Side-chain requirements of a nanobody modelled against a Bacillota flavodoxin

The target was a flavodoxin from Bacillota, with the sequence: MKIAIRYYSKTGNTKKLADAISKVTGVPAETVDQPLTEPVDILFLGSSVYAAGVDDAVKRFVTALNKENVKKVVNFSTAALLSSTYNQIKKLLEPKQILLAEQEFHCRGSFKIMHKGRPSEEDLKAVQEFARSITGSTAG

The starting binder was a nanobody (VHH), with the sequence: QVQLQESGGGLVQPGGSLRLSCAASGSTSDIYATGWYRQPPGKQREWVATIYSSGYINYADSVKGRFAISRDNAKNTVYLQMNDLKPEDTAVYYCNANSLRGSSWGQGTQVTVSS

A model of the two together, with the target as the first chain:
Amino acid sequence: MKIAIRYYSKTGNTKKLADAISKVTGVPAETVDQPLTEPVDILFLGSSVYAAGVDDAVKRFVTALNKENVKKVVNFSTAALLSSTYNQIKKLLEPKQILLAEQEFHCRGSFKIMHKGRPSEEDLKAVQEFARSITGSTAG
Amino acid sequence: QVQLQESGGGLVQPGGSLRLSCAASGSTSDIYATGWYRQPPGKQREWVATIYSSGYINYADSVKGRFAISRDNAKNTVYLQMNDLKPEDTAVYYCNANSLRGSSWGQGTQVTVSS
């Protein structure tokens, strides 16, 4: 199984999630400005939304994806006001016919005075359990 | 090895409620995630909800606000409270437990929502 982790993180909140996934999977977490260098079975894609939609860097990265280099995208995100980036990522992937997993992870991220301390240690443990579930559940 | 036993399914009218139970036995201390899946008639099995050992919970969009997953660690049991049931919720509901040694599935419990 080939796994890649790509994220965008302006404030470092999504990077914390990406690093936690990296520890469980053994795969380096890299920013979305690093293209995929080989086809992958699972792409963990991380982004954030705090005031506006996902960053243009995420949009550019997704534009370069195709079904030949990614079999399945698994979304993770941090957010302040919205719940997650999932629906925005779904819209970007839809015209490319790339499979997006329904199971996704999101949590709060610290932004100004909102959600201080998030992602917390509990959030990091949760995203690691999520990543184990995604990578360990291929039998079924 | 983990064994799972679902219960609580049945026939209910639209708008009604049911609570499903998933009792786990065996090597339960290594379980890090327990989830509910369902297979509607003639359709593929689809994910419904997951509760992680950390307490994190996630739901499929189609059930958010209507279903609530919870856990009783003393009984090694995970529950799915299903409220405001609709005909499209009709399915066999399966419990799935993931541990570091692998995953286990229950045999399923039928939920039928019909007027």
């Amino acid at each position: 199984m080939k796994i890649a982790i790509r994220y965008y993180s302006k404030t470092g909140n999504t990077k914390k999630l990406a690093d936690a996934i990296s520890k469980v999977t053994g795969v380096p977490a890299e920013t979305v400005d690093q293209p995929l260098t080989e086809p992958v079975d699972i792409l963990f894609l991380g982004s954030s939304v705090y005031a506006a939609g996902v960053d243009d860097a995420v949009k550019r990265f997704v534009t370069a994806l195709n079904k030949e280099n990614v079999k399945k995208v698994v979304n993770f995100s941090t957010a302040a006001l919205l719940s997650s980036t999932y629906n925005q990522i779904k819209k970007l992937l839809e015209p490319k016919q790339i499979l997006l997993a329904e199971q996704e992870f999101h949590c709060r991220g610290s932004f100004k005075i909102m959600h201080k301390g998030r992602p917390s240690e509990e959030d990091l443990k949760a995203v690691q359990e999520f990543a184990r579930s995604i990578t360990g559940s291929t039998a079924g | 090895q983990v064994q799972l036993q679902e219960s609580g399914g049945g026939l209910v009218q639209p708008g009604g409620s049911l609570r499903l139970s998933c009792a786990a036995s065996g090597s339960t201390s290594d379980i890090y995630a327990t989830g509910w899946y369902r297979q509607p008639p003639g359709k593929q099995r689809e994910w419904v909800a997951t509760i992680y050992s950390s307490g994190y919970i996630n739901y499929a969009d189609s059930v958010k606000g209507r279903f609530a997953i919870s856990r009783d660690n003393a009984k090694n049991t995970v529950y799915l409270q299903m409220n405001d049931l609709k005909p499209e919720d009709t399915a066999v509901y399966y419990c799935n437990a993931n541990s570091l040694r692998g995953s286990s599935w229950g045999q399923g419990t039928q939920v039928t929502v019909s007027s």

The site comprised a helix bearing Ala126, Glu129, Phe130, Arg132 and Ser133, a loop from Glu102 to Glu104 leading into a strand at Phe105 and His106, the C-terminal tail from Gly136 to Gly140, and helical residues Tyr86 and Lys90. All structures and binding changes came from a computational model of the interface, and none was measured. Residues were numbered sequentially along each chain, without an antibody numbering scheme. Each design was made by mutating the best binder so far, called the working design, and was compared with it. The starting nanobody, which first held this role, had no reliably modelled pose.

Design 1. Tyr56→Leu, in CDR2, was a predicted regression from the working design. It replaced an aromatic ring and its hydroxyl with a smaller aliphatic group. Neither binder could be placed on the target with confidence, so contacts could not explain the difference, and Tyr56 stayed.

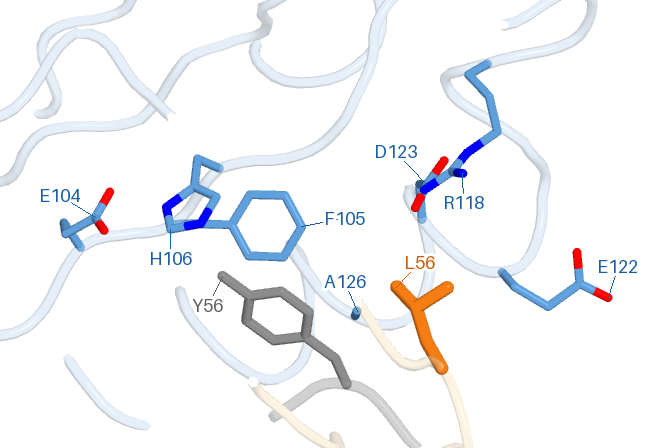
Tyr56→Leu near target Glu104, Phe105, His106 and Ala126, with the old side chain in gray, the new one in orange and target residues in blue. Throughout, dashed lines are the polar contacts of just the one model drawn; the discussion ignores those that don't recur across predictions.

Design 2. Tyr32→Phe/Asn98→Arg was predicted to leave the binder holding the target far more tightly. A credible pose emerged, in which Phe32 of CDR1 lay against target Glu129, Arg132 and Ser133, while Arg98 of CDR3 reached target Ser133 and Ser137. A phenyl ring can cover the aliphatic stems of charged residues, and arginine is long enough to reach where a helix gives way to a tail. Because the mutations came together, this comparison could not divide the credit. Both entered the working design.

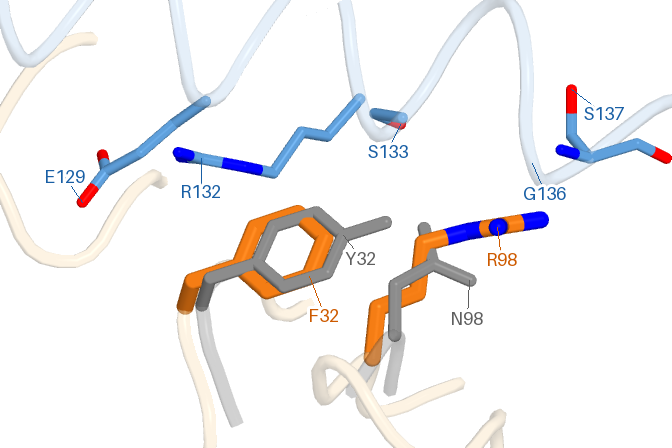
Tyr32→Phe/Asn98→Arg with target Glu129, Arg132, Ser133, Gly136 and Ser137.

Design 3. Phe32→Ser/Tyr56→Ile produced much weaker predicted binding, and the pose became uncertain. In the working design, Phe32 covered part of the target helix, while Tyr56 rested on target Phe105 and Ala126 and hydrogen-bonded to the backbone of His106. Serine offered little packing surface and isoleucine had no hydroxyl, so either could have been responsible. Both were discarded.

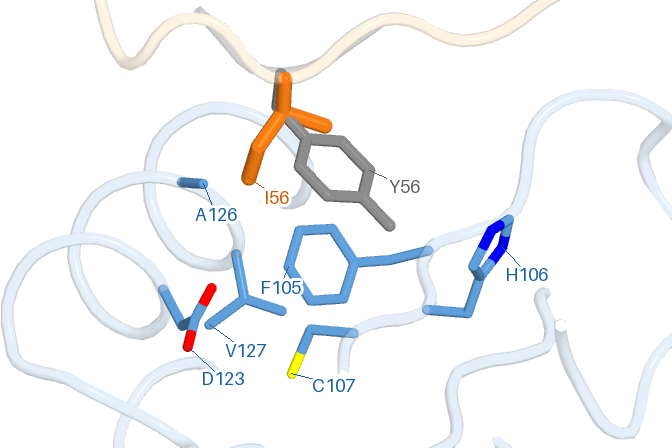
Tyr56→Ile, laid onto the earlier pose, with target Phe105, His106 and Ala126.

Design 4. With Tyr56→Arg on the binder, predicted binding fell sharply and no dependable pose remained. Arginine can donate hydrogen bonds, and the target carried acidic residues nearby, but a flexible, charged chain was presumably a poor substitute for a rigid ring that both met target Phe105 and presented a hydroxyl to the His106 backbone. Tyr56 was retained.

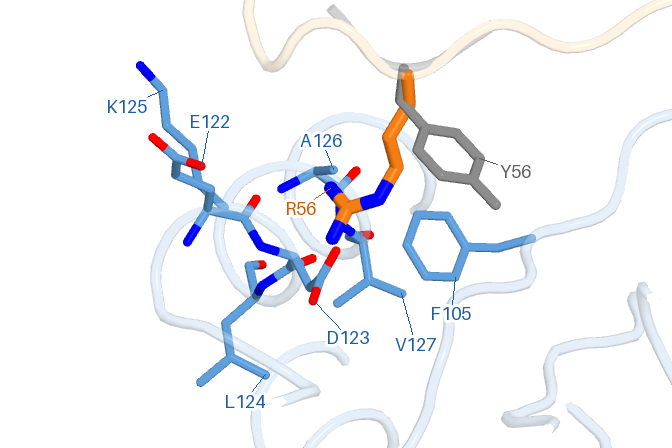
Tyr56→Arg, laid onto the earlier pose, with target Phe105, Glu122, Asp123 and Ala126.

Design 5. The Ser54→Asn variant, set against the working design, proved far inferior in computed binding. Ser54 of CDR2 had sat against target Ala126 and hydrogen-bonded to Glu129 through both its backbone and its side chain. The variant had no trustworthy pose, which suggested that the larger amide, although polar, could not reproduce this close arrangement. Serine stayed.

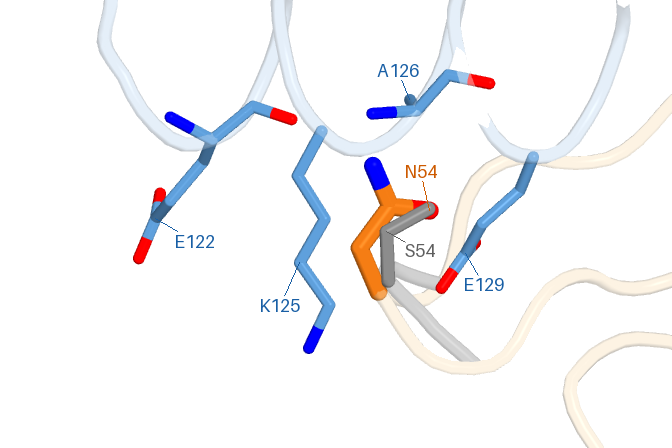
Ser54→Asn, laid onto the earlier pose, with target Glu122, Lys125, Ala126 and Glu129.

Design 6. In the Thr34→Met variant, the modelled association with the target was stronger than in the working design. Neither residue at this CDR1 position touched the target consistently, so contacts did not explain the gain. Methionine may have supported the neighbouring binding loops from within the nanobody, although this was conjecture. Met34 was carried forward.

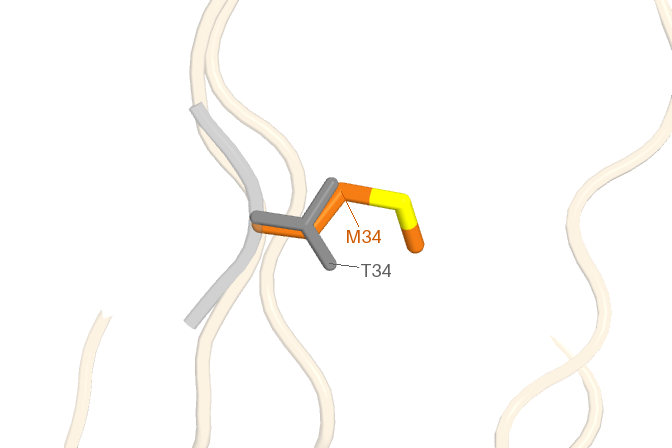
Thr34→Met, with no target residue close enough to be drawn.

Design 7. Phe32→Tyr/Tyr59→Met amounted to a large predicted regression, with no well-defined pose. Phe32 had been seated on target Glu129, Arg132 and Ser133, whereas Tyr59 of CDR2 had only grazed target Glu102. That contrast made position 32 the likelier cause, but the pair alone could not establish it. Neither mutation was kept.

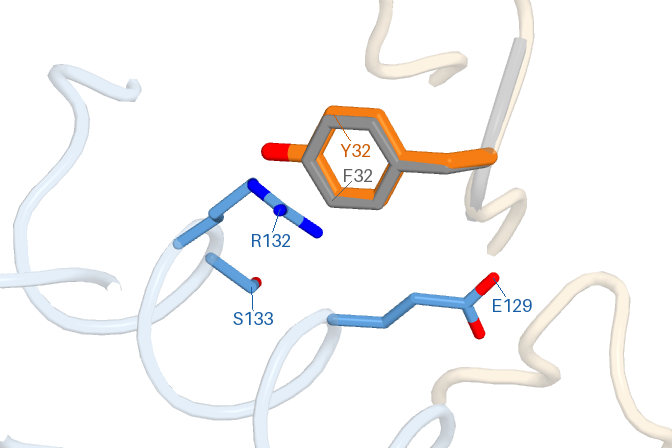
Phe32→Tyr, laid onto the earlier pose, with target Glu129, Arg132 and Ser133.

Design 8. Leu100→Phe, in CDR3, was expected to leave the binder attached less tightly. Leucine had merely brushed target Arg132, whereas phenylalanine packed against it. Aromatic rings often pair well with arginine, yet the fuller contact brought no benefit here, and the contacts gave no reason for the decline. Leu100 remained.

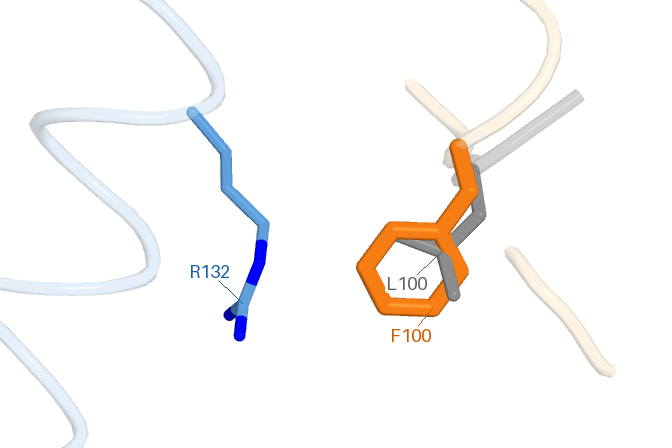
Leu100→Phe with target Arg132.

Design 9. Phe32→Val produced far weaker computed binding and left the pose unresolved. Valine preserved the nonpolar character of the position, but its short, branched side chain probably could not span target Glu129, Arg132 and Ser133 as the ring had. Hydrophobicity alone thus appeared insufficient, and Phe32 was retained.

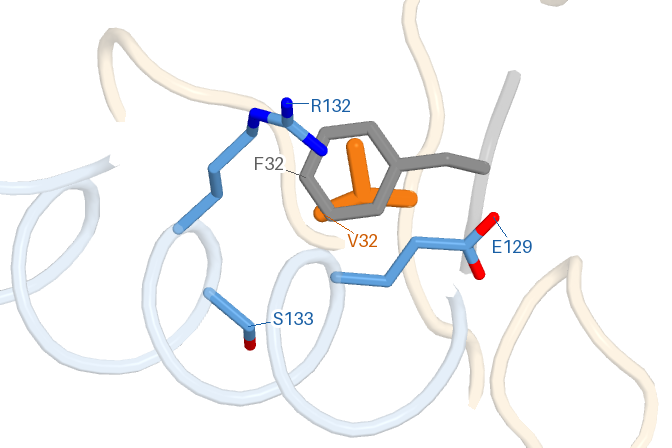
Phe32→Val with target Glu129, Arg132 and Ser133.

Design 10. With Tyr52→Asn, predicted binding dropped steeply, and the binder could no longer be placed reliably. Tyr52 of CDR2 had lain against target Glu129, Phe130 and Ser133. A small polar amide would be expected to cover this partly aromatic patch poorly, which pointed to the ring as the useful feature. The mutation was dropped.

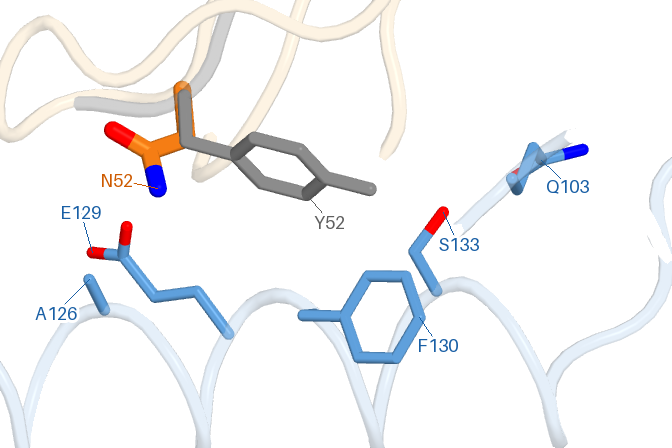
Tyr52→Asn, laid onto the earlier pose, with target Gln103, Glu129, Phe130 and Ser133.

Design 11. Phe32→Tyr, now compared on its own with the working design, was found markedly inferior in modelled binding. Adding a hydroxyl was enough to lose the pose, perhaps because it was crowded or lacked a partner where the ring met target Glu129, Arg132 and Ser133. This mutation could therefore account for design 7 by itself. It also implied that Phe32 had contributed to the gain in design 2, while leaving the share of Arg98 unknown. Phe32 stayed.

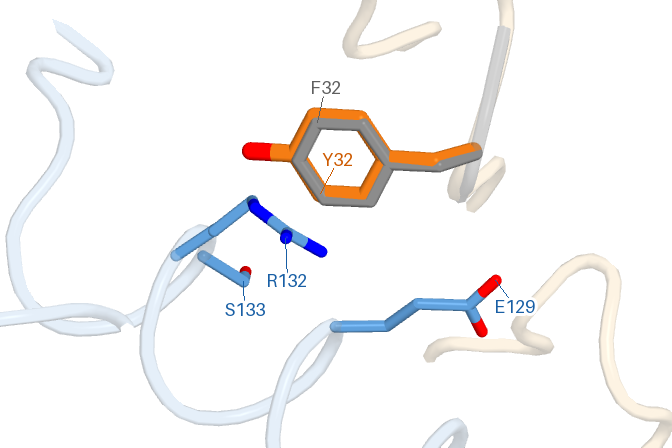
Phe32→Tyr, laid onto the earlier pose, with target Glu129, Arg132 and Ser133.

Design 12. In the Tyr56→Leu variant, the predicted hold on the target was much weaker than in the working design. Unlike in design 1, there was now a pose to interpret: Tyr56 hydrogen-bonded to the backbone of target Glu104 and His106 and leaned on Phe105. Leucine could supply neither the hydrogen bonds nor a flat ring, which plausibly explained why no convincing pose was found. Tyr56 was again kept.

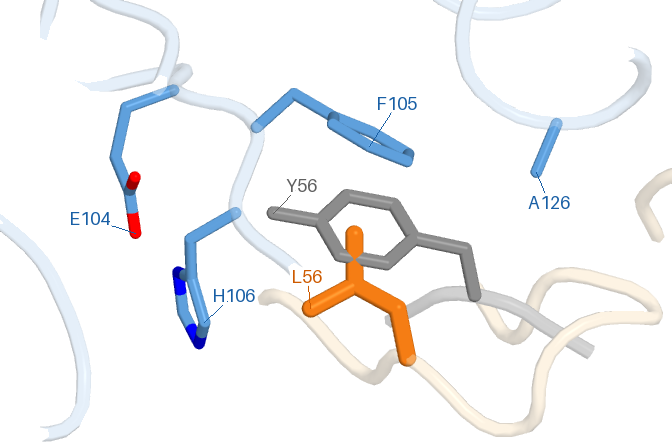
Tyr56→Leu with target Glu104, Phe105, His106 and Ala126.

Design 13. Tyr52→Phe was a predicted improvement on the working design. Phenylalanine met the same target residues as tyrosine, namely Glu129, Phe130 and Ser133. The hydroxyl had made no hydrogen bond to the target, so its removal probably spared the cost of burying a polar group while preserving the ring lost in design 10. Phe52 joined the working design.

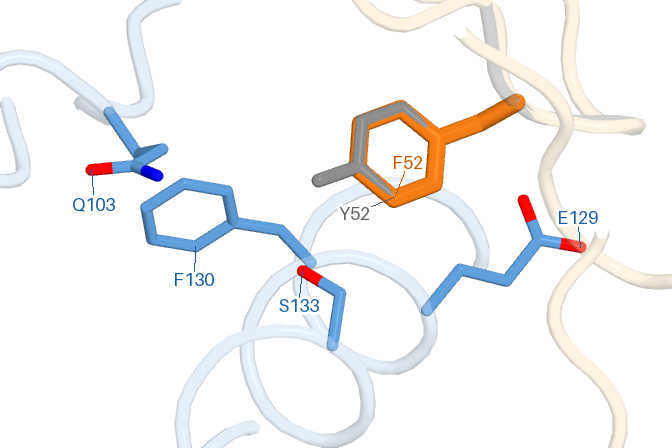
Tyr52→Phe with target Gln103, Glu129, Phe130 and Ser133.

Design 14. Leu100→Phe, made with Phe52 in place, was predicted to leave the binder holding the target about as tightly as before. A glancing contact with target Arg132 again became fuller packing. The contacts did not explain why the penalty seen in design 8 was absent, but in neither background did the ring help. Leu100 was retained.

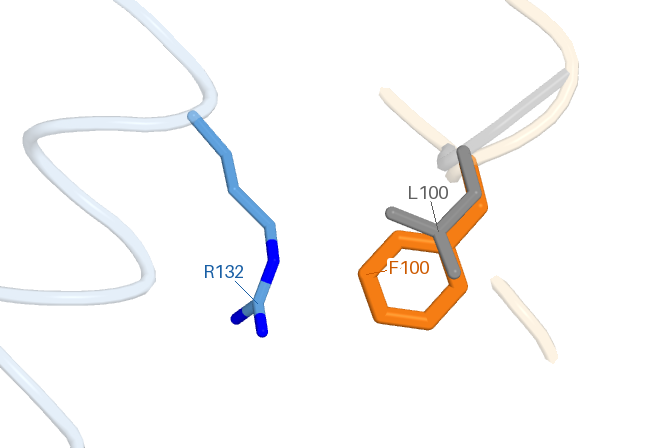
Leu100→Phe with target Arg132.

Design 15. Phe52→Ser/Tyr56→Leu produced far weaker predicted binding, without a reliable pose. It removed both the ring covering target Glu129, Phe130 and Ser133 and the tyrosine anchored at target Glu104, Phe105 and His106. Since Tyr56→Leu alone had been very damaging, the effect of serine could not be separated. Neither mutation was adopted.

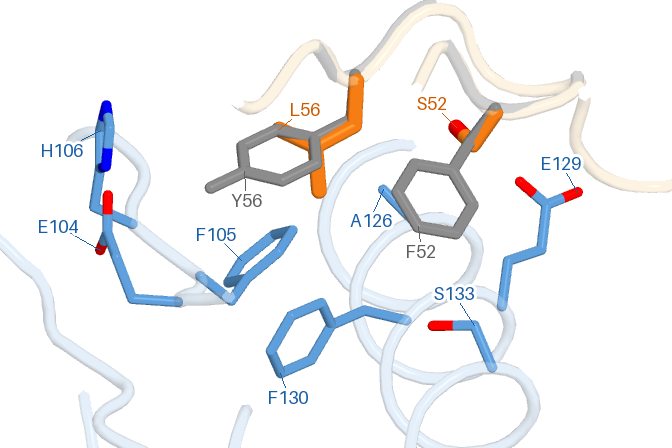
Phe52→Ser/Tyr56→Leu, laid onto the earlier pose, with target Glu104, Phe105, His106, Glu129, Phe130 and Ser133.

The best binder overall was design 13, which differed from the start by Tyr32→Phe/Thr34→Met/Tyr52→Phe/Asn98→Arg. It had a confidently modelled interface and far better predicted binding than the starting nanobody. Its sequence was: QVQLQESGGGLVQPGGSLRLSCAASGSTSDIFAMGWYRQPPGKQREWVATIFSSGYINYADSVKGRFAISRDNAKNTVYLQMNDLKPEDTAVYYCNARSLRGSSWGQGTQVTVSS

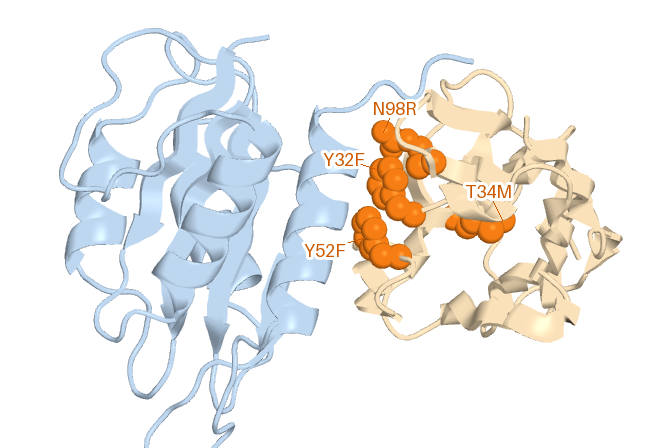
The whole final complex, with the target in pale blue, the binder in pale orange and side chains that differ from the start as orange spheres.

Several contacts in this model were never tested individually. Binder Ser53 hydrogen-bonded to target Glu129, and binder Asn58 to the Glu104 backbone. In the framework, Trp47 lay against target Glu102 and Gln103, while Asp61 formed a salt bridge with target Lys90 and a hydrogen bond with Tyr86, despite sitting near the like charge of Glu102. Binder Arg98, Ser103 and Trp105 hydrogen-bonded to the target backbone at the end of the helix and along the tail.

For this target, the predictions favored phenylalanine at binder positions 32 and 52, covering the helix from Glu129 to Ser133, and a small serine at 54, hydrogen-bonded to target Glu129. At 56 they favored tyrosine, whose ring met target Phe105 and whose hydroxyl could engage the adjacent backbone. Met34 helped without direct contact, and Arg98 suited the helix end, although its contribution was not isolated. They disfavored smaller side chains or an added hydroxyl at 32 and 52, asparagine at 54, and aliphatic or positively charged replacements at 56, and gave no reason to put a ring at 100. The modelled site rewarded plain aromatic rings on its helix and hydroxyls where a hydrogen-bonding partner was within reach.